# Nanobody variants against the RimO N-terminal domain

The target was the MTTase N-terminal domain of ribosomal protein uS12 methylthiotransferase RimO from Thermodesulfovibrio yellowstonii.

Target sequence: KNFTVITLGCPKNTVDSRHLIDALTKEGFYYVEEFKKADFVFINTCCFINDAKEESIDEILTAAKFKIDRKLIVFGCLSKRYGKELEKEIPEIDAVFGVDEKDKIIDYIKQFSK

Starting nanobody, numbered sequentially: EVQLVESGGGLVQAGGSLRLSCAASGFSVERNGMDWYRQAPGKQRVVVASISTRGTDLYSNSVKGRFTISRDNAKNTVYLQMNSLKPEDTAVYYCAARIPHPGSGGFYEYWGQGTQVTVSS

Modelled complex:
């Protein structure tokens, strides 16, 4: 199964995304850069400033319009503050995880390992 | 005021190409997500292409490889390049913009009036 990670905002999010990529690769998933090739799309969100929040939500909305045959997973700081609102307004989101929930992300994805 | 004006539609033979334009005013196409939808006679409006603020472009399976969404920030215009057109692509094509709600996590969605594309066999 292929996955991609779209990282928004700051250098800390880049490090967090690298850690997730490494962990999923060890579990047998394949990182791809292109959304169209991914079975799982992860969006690592930023909410430190309003422009980053709007960019994060816009990226989620864009991915949601084309979610057929793939899972859309949102994580990062936007999900802690706005997680319930995001799920309510964007039902295409399959899962939302907080900043410190990397292990839960891994457990969630492993259920689709066949 | 937010306005979207589509143009470039028309009658084209199967296998041909068209480029649709969506001229925007009242907001910047550079800083907002943009979508192209189409509505065939008697059918629901469906998305065919989208481009995010960051430039991530995505396509429906029915048009992937044949259509390309792009923006020209200097002209504040979004394009849909449509190649290898098929009769099934016959529809009214709508441009849409996603504009953030002030003070919330949501977006308003604004629509143009549409442009007709007819692909003859």
């Amino acid at each position: 199964k292929n996955f991609t990670v779209i990282t928004l905002g700051c250098p800390k999010n880049t490090v967090d995304s690298r850690h997730l990529i490494d962990a999923l690769t060890k579990e047998g998933f394949y990182y791809v850069e292109e959304f169209k090739k991914a079975d799982f799309v992860f969006i690592n969100t930023c909410c430190f400033i309003n422009d980053a929040k709007e960019e994060s939500i816009d990226e989620i909305l864009t991915a949601a319009k084309f979610k057929i045959d793939r899972k859309l997973i949102v994580f990062g700081c936007l999900s802690k503050r706005y997680g319930k609102e995001l799920e309510k307004e964007i039902p295409e989101i399959d899962a939302v995880f907080g900043v410190d929930e990397k292990d839960k992300i891994i457990d969630y994805i492993k259920q689709f390992s066949k | 005021e937010v306005q979207l004006v589509e143009s470039g539609g028309g009658l084209v033979q199967a296998g041909g190409s068209l480029r649709l334009s969506c001229a925007a005013s009242g907001f910047s196409v550079e800083r907002n997500g943009m979508d192209w939808y189409r509505q065939a006679p008697g059918k629901q409006r469906v998305v065919v292409a989208s481009i995010s603020t960051r430039g991530t472009d995505l396509y429906s399976n029915s048009v992937k490889g044949r259509f390309t969404i792009s923006r020209d920030n200097a002209k504040n215009t979004v394009y849909l390049q449509m190649n290898s057109l098929k009769p099934e692509d016959t529809a009214v094509y709508y441009c849409a913009a996603r504009i953030p709600h002030p003070g919330s996590g949501g977006f308003y969605e604004y629509w143009g009036q549409g442009t007709q594309v007819t692909v003859s066999s």

All structures and effects described here were predicted, and none was measured.

## Gly105→Ile

Gly105, in the binder's CDR3, made a backbone hydrogen bond to target Glu85. The predicted effect of isoleucine was positive, and the variant became the parent. In place of that bond, Ile105 lay against target Ile57, Tyr82, Glu85, Leu86 and Glu89, probably burying a partly hydrophobic patch that glycine left uncovered.

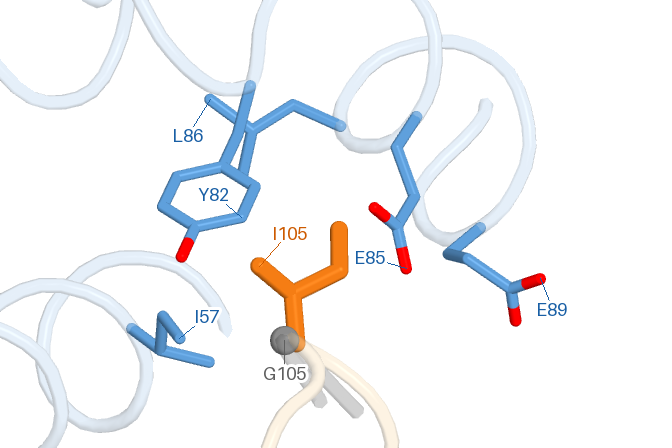
Gly105→Ile, with the old residue in gray, the new side chain in orange, and target Ile57, Tyr82, Glu85, Leu86 and Glu89 in blue. Here and below, any dashes link polar atoms that lie close in one sampled model; the description keeps to bonds found in a majority of the models.

## Asp35→Glu and Arg98→Glu

Binder Asp35 (CDR1) formed a salt bridge with target Lys65. Arg98 (CDR3) paired with target Asp58, hydrogen-bonded to Thr62 and touched Leu61 and Lys65. Together the mutations had a strongly negative predicted effect and were dropped. Glu98 paired with Lys65, but the links to Asp58 and Thr62 vanished, as did the bridges from binder positions 35 and 109 to Lys65. One new ion pair apparently could not replace this network, though neither mutation could be blamed alone.

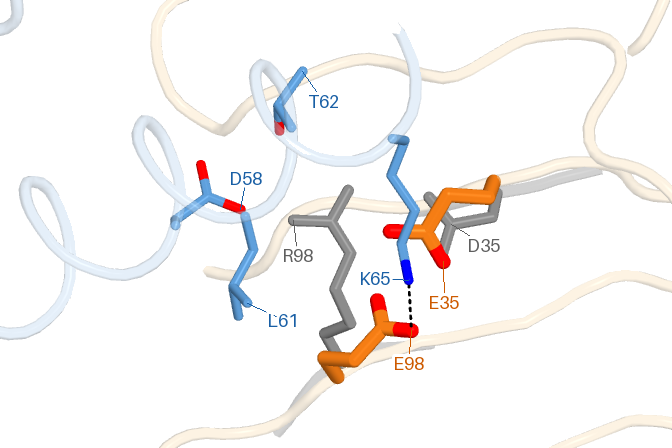
Asp35→Glu and Arg98→Glu with target Asp58, Leu61, Thr62 and Lys65.

## Thr53→His

Thr53 in CDR2 touched target Asp58 and bonded to it through the backbone. Histidine was predicted to be neutral and was not kept. It preserved the bond and also reached target Glu55, to no evident benefit.

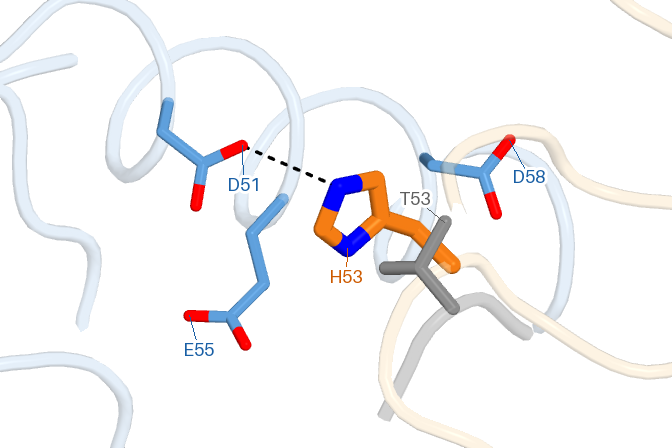
Thr53→His with target Asp51, Glu55 and Asp58.

## Gly55→Leu and Thr56→Ser

Within CDR2, Gly55 had no lasting contact, while Thr56 hydrogen-bonded to target Glu59. The prediction hardly moved, so the parent stayed. Ser56 kept the bond. Leu55 covered target Leu8 and Glu59, but binder Arg54 left both and paired with target Glu55, suggesting an exchange of contacts with little net gain.

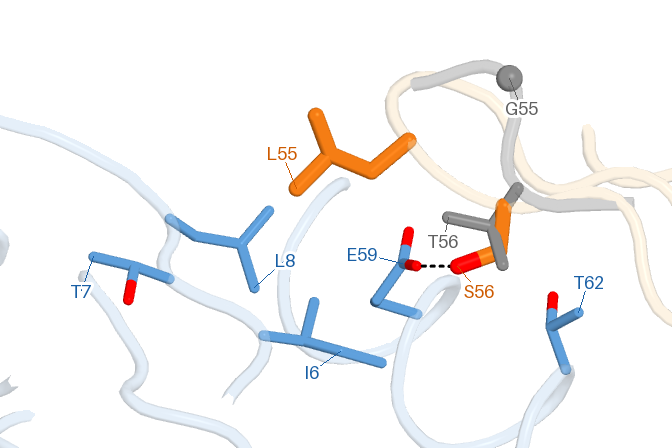
Gly55→Leu and Thr56→Ser near target Leu8, Glu59 and Thr62.

## Gly106→Lys

Gly106 in CDR3 made no consistent contact with the target. Lysine had a positive predicted effect and was carried forward. It lay along target Glu89 and formed a salt bridge with it, while binder Phe107 gained contact with target Glu54. A long, basic side chain probably suited this acidic surface.

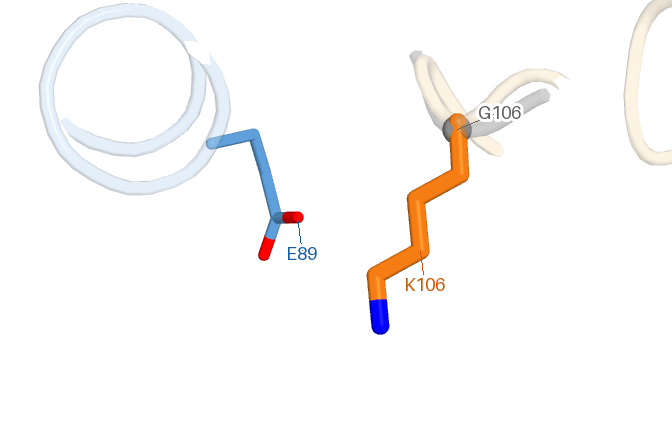
Gly106→Lys beside target Glu89.

## Glu30→Gly

Glu30 in CDR1 did not engage the target. Removing its side chain had no appreciable predicted effect, and the parent was retained. Gly30 also lacked a partner, which likely explained the tolerance.

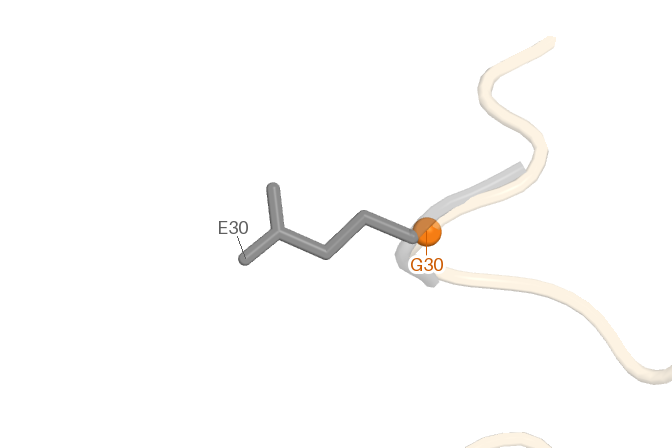
Glu30→Gly, with no target residue near enough to draw.

## His101→Val

His101 lay in CDR3 without a stable target contact. The predicted effect of valine was neutral, and it was not adopted. Val101 found no partner either, so the position seemed to contribute little.

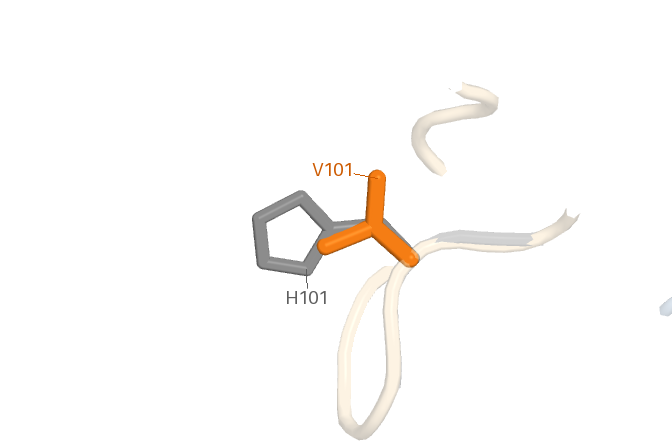
His101→Val, with no target residue within drawing range.

## Lys106→Arg

Binder Lys106 touched target Glu89 and formed an ion pair with it. Arginine left the prediction about level, and lysine stayed. Arg106 rested on Glu89 without the salt bridge, suggesting that a long cationic side chain mattered more than exact pairing.

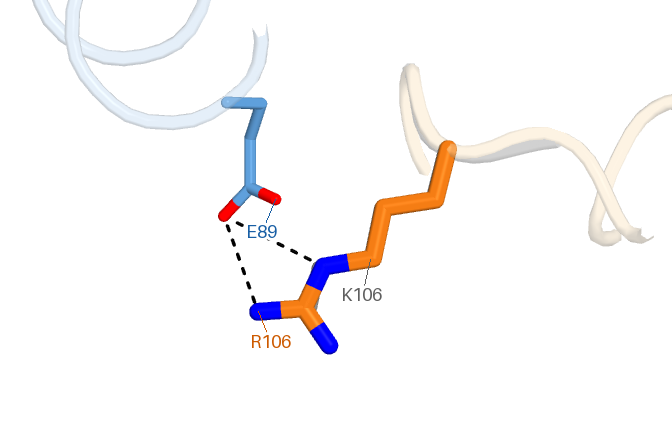
Lys106→Arg beside target Glu89.

## Asp35→Tyr

Binder Asp35 held target Lys65 in a salt bridge. With tyrosine, the predicted effect was strongly negative, and the variant was discarded. Tyr35 still touched Lys65 but could not balance its charge. Binder Glu109 also lost its bridge to Lys65, and binder Ser52 and Phe107 lost some packing, so the bulky ring probably disturbed the wider interface.

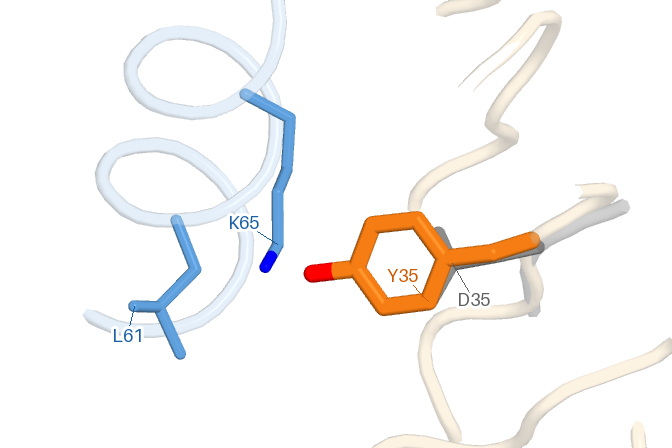
Asp35→Tyr with target Leu61 and Lys65.

## Ser104→Phe and Ile105→Leu

In CDR3, Ser104 grazed target Lys53, and Ile105 occupied the patch around target Ile57, Tyr82 and Leu86. The pair had a negative predicted effect and was not kept. Phe104 reached target Tyr82 and Glu85, while Leu105 lost Tyr82 and binder Thr53 lost its packing against target Asp58. The fit to the patch may have been poorer, but the two contributions could not be separated.

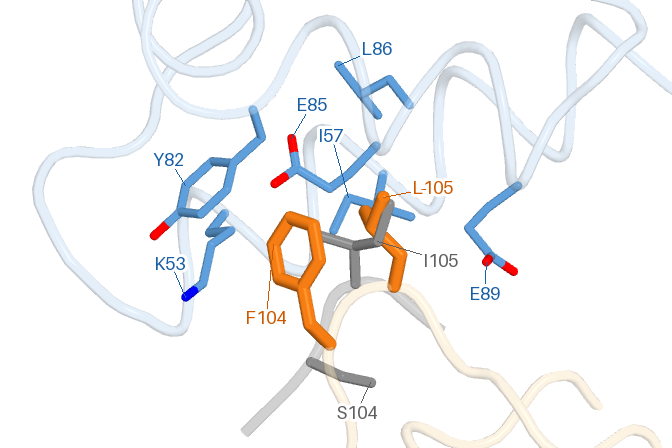
Ser104→Phe and Ile105→Leu with target Lys53, Ile57, Tyr82, Glu85, Leu86 and Glu89.

## Asp35→Ser

Serine replaced binder Asp35, a salt-bridge partner of target Lys65. The predicted effect was negative, and aspartate was retained. Ser35 only brushed Lys65. Since small and large uncharged residues both fared worse, the lost ion pair was the likely common cause.

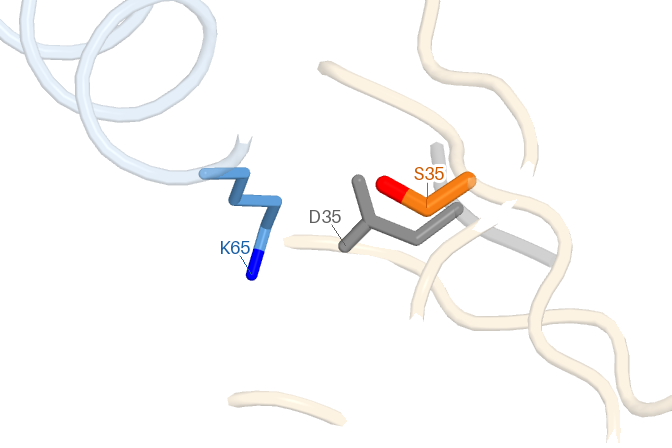
Asp35→Ser beside target Lys65.

## Thr53→Tyr

Binder Thr53 contacted target Asp58 through packing and hydrogen bonds. Tyrosine made essentially no predicted difference and was set aside. Like histidine, it kept the backbone bond and reached target Glu55, implying that extra bulk alone offered little here.

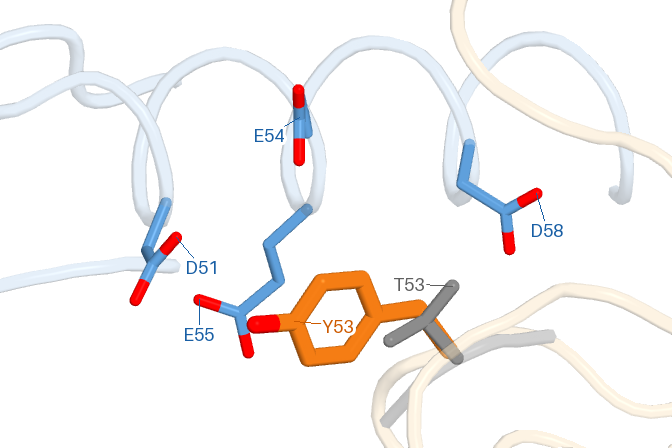
Thr53→Tyr with target Asp51, Glu54, Glu55 and Asp58.

## Tyr59→His

Tyr59 in CDR2 made only glancing contact with target Phe66. A neutral predicted effect left the parent in place. His59 was equally peripheral, which probably explained the result.

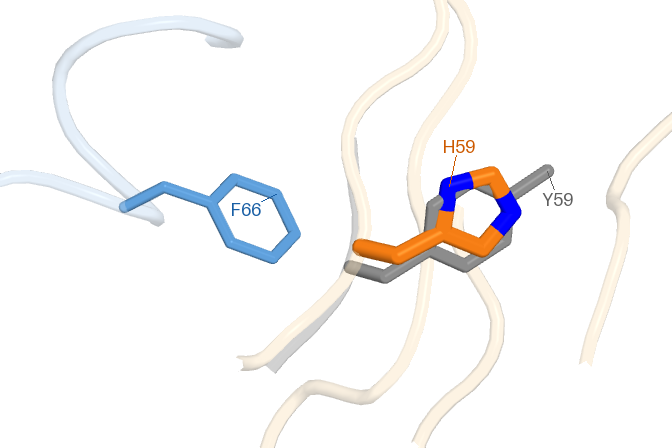
Tyr59→His near target Phe66.

## Arg98→Lys

Binder Arg98 paired with target Asp58, hydrogen-bonded to Thr62 and lay against Leu61 and Lys65. Although the charge was conserved, the predicted effect was negative, and arginine stayed. Lys98 still touched Leu61 and the like-charged Lys65 but lost both polar links. Bridging Asp58 and Thr62 appeared to require arginine's broad guanidinium group.

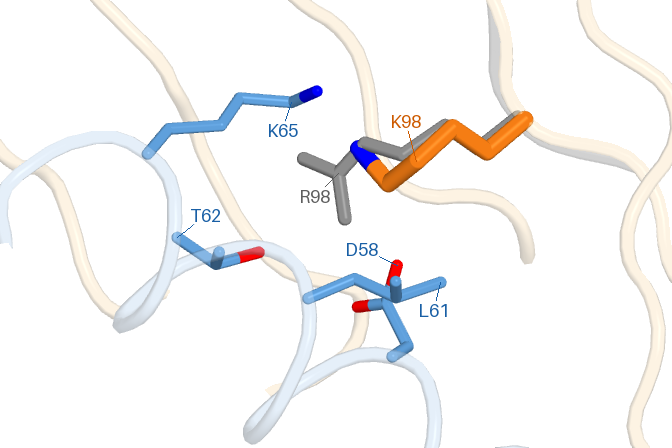
Arg98→Lys with target Asp58, Leu61, Thr62 and Lys65.

## Thr53→Arg and Asp57→Ile

In CDR2, Thr53 bonded to target Asp58, whereas Asp57 had no regular partner. The combined predicted effect was positive, and both mutations entered the parent. Arg53 kept the backbone bond, touched target Glu55 and formed salt bridges with target Asp51 and Glu54. Binder Ile57 stayed off the target, and binder Lys64 came near the like-charged target Lys36. Given the neutral results with histidine and tyrosine, the new ion pairs were a plausible cause, but no variant isolated either mutation.

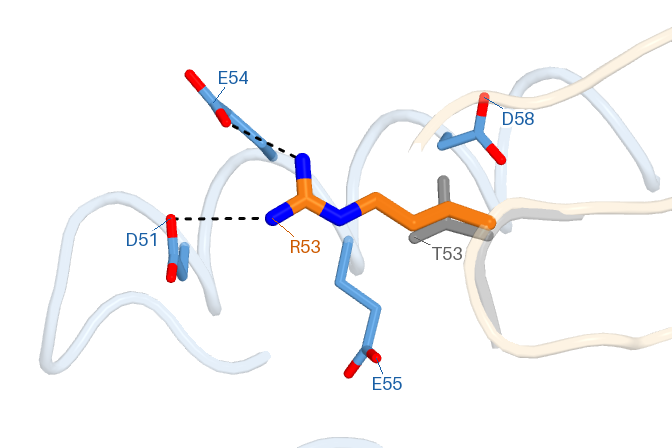
Thr53→Arg with target Asp51, Glu54, Glu55 and Asp58.

## Ser50→Met

Ser50 in CDR2 sat against target Phe66. Methionine gave a negative predicted effect and was rejected. It added contacts with target Thr62 and Lys65, but Lys65 lost its salt bridge to binder Asp35 and its contact with binder Val47. The longer side chain probably crowded the lysine away from these partners.

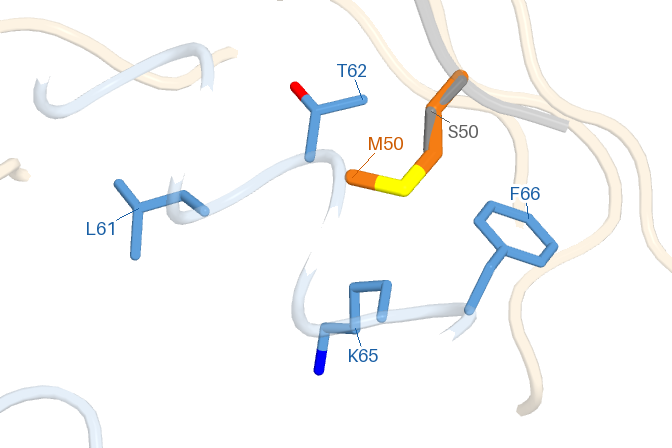
Ser50→Met with target Leu61, Thr62, Lys65 and Phe66.

## Pro100→Phe

Pro100 in CDR3 rested on target Glu54. For phenylalanine the predicted effect was negative, so proline remained. Phe100 touched target Glu54, Ile57 and Asp58, but binder Phe107 lost the first two, and binder Lys106 no longer lay along target Glu89. The ring may have competed with Phe107, or the loop may have needed proline's rigidity.

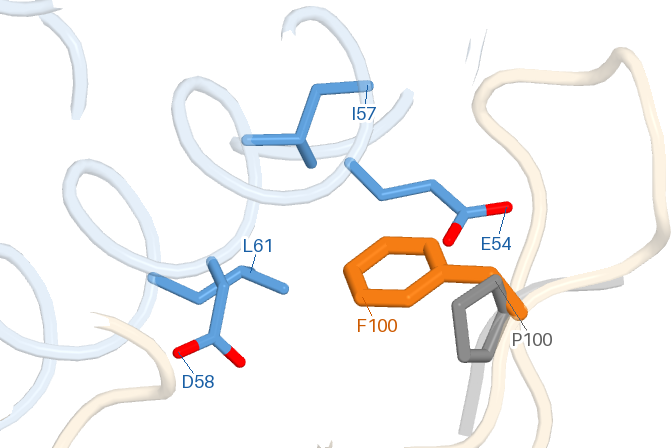
Pro100→Phe with target Glu54, Ile57, Asp58 and Leu61.

## Final design and target preferences

The best design carried Thr53→Arg, Asp57→Ile, Gly105→Ile and Gly106→Lys. Relative to the start, their predicted effect was strongly positive, and the interface was modelled with confidence.

Final sequence: EVQLVESGGGLVQAGGSLRLSCAASGFSVERNGMDWYRQAPGKQRVVVASISRRGTILYSNSVKGRFTISRDNAKNTVYLQMNSLKPEDTAVYYCAARIPHPGSIKFYEYWGQGTQVTVSS

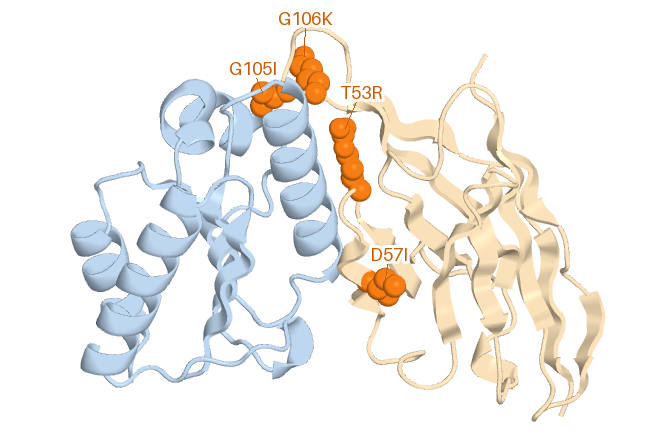
The final complex, with the target in pale blue, the binder in pale orange and the side chains that differ from the start as orange spheres.

The predictions favored basic side chains facing the target's acidic helical surfaces. On the binder, this meant arginine at 98 for target Asp58 and Thr62, and lysine or arginine at 106 for target Glu89. Arginine at 53, tested only alongside Asp57→Ile, probably served target Asp51 and Glu54 in the same way. Target Lys65 called for the opposite charge, supplied by binder Asp35 and Glu109, with a hydrogen bond from Tyr37 and room left by a small residue at 50.

Hydrophobic contact was favored at binder position 105, where isoleucine covered target Ile57, Tyr82 and Leu86. Binder Phe107 lay against target Leu61, and binder Val47 and Leu58 against target Phe66, although these positions were never varied.

The predictions argued against replacing binder Asp35 or Arg98, adding bulk at 50 or 100, or combining Phe104 with Leu105. The changes tried at binder positions 30, 55, 56, 59 and 101 made little difference. New contacts tended to help when they left the existing network intact, especially around target Asp58 and Lys65.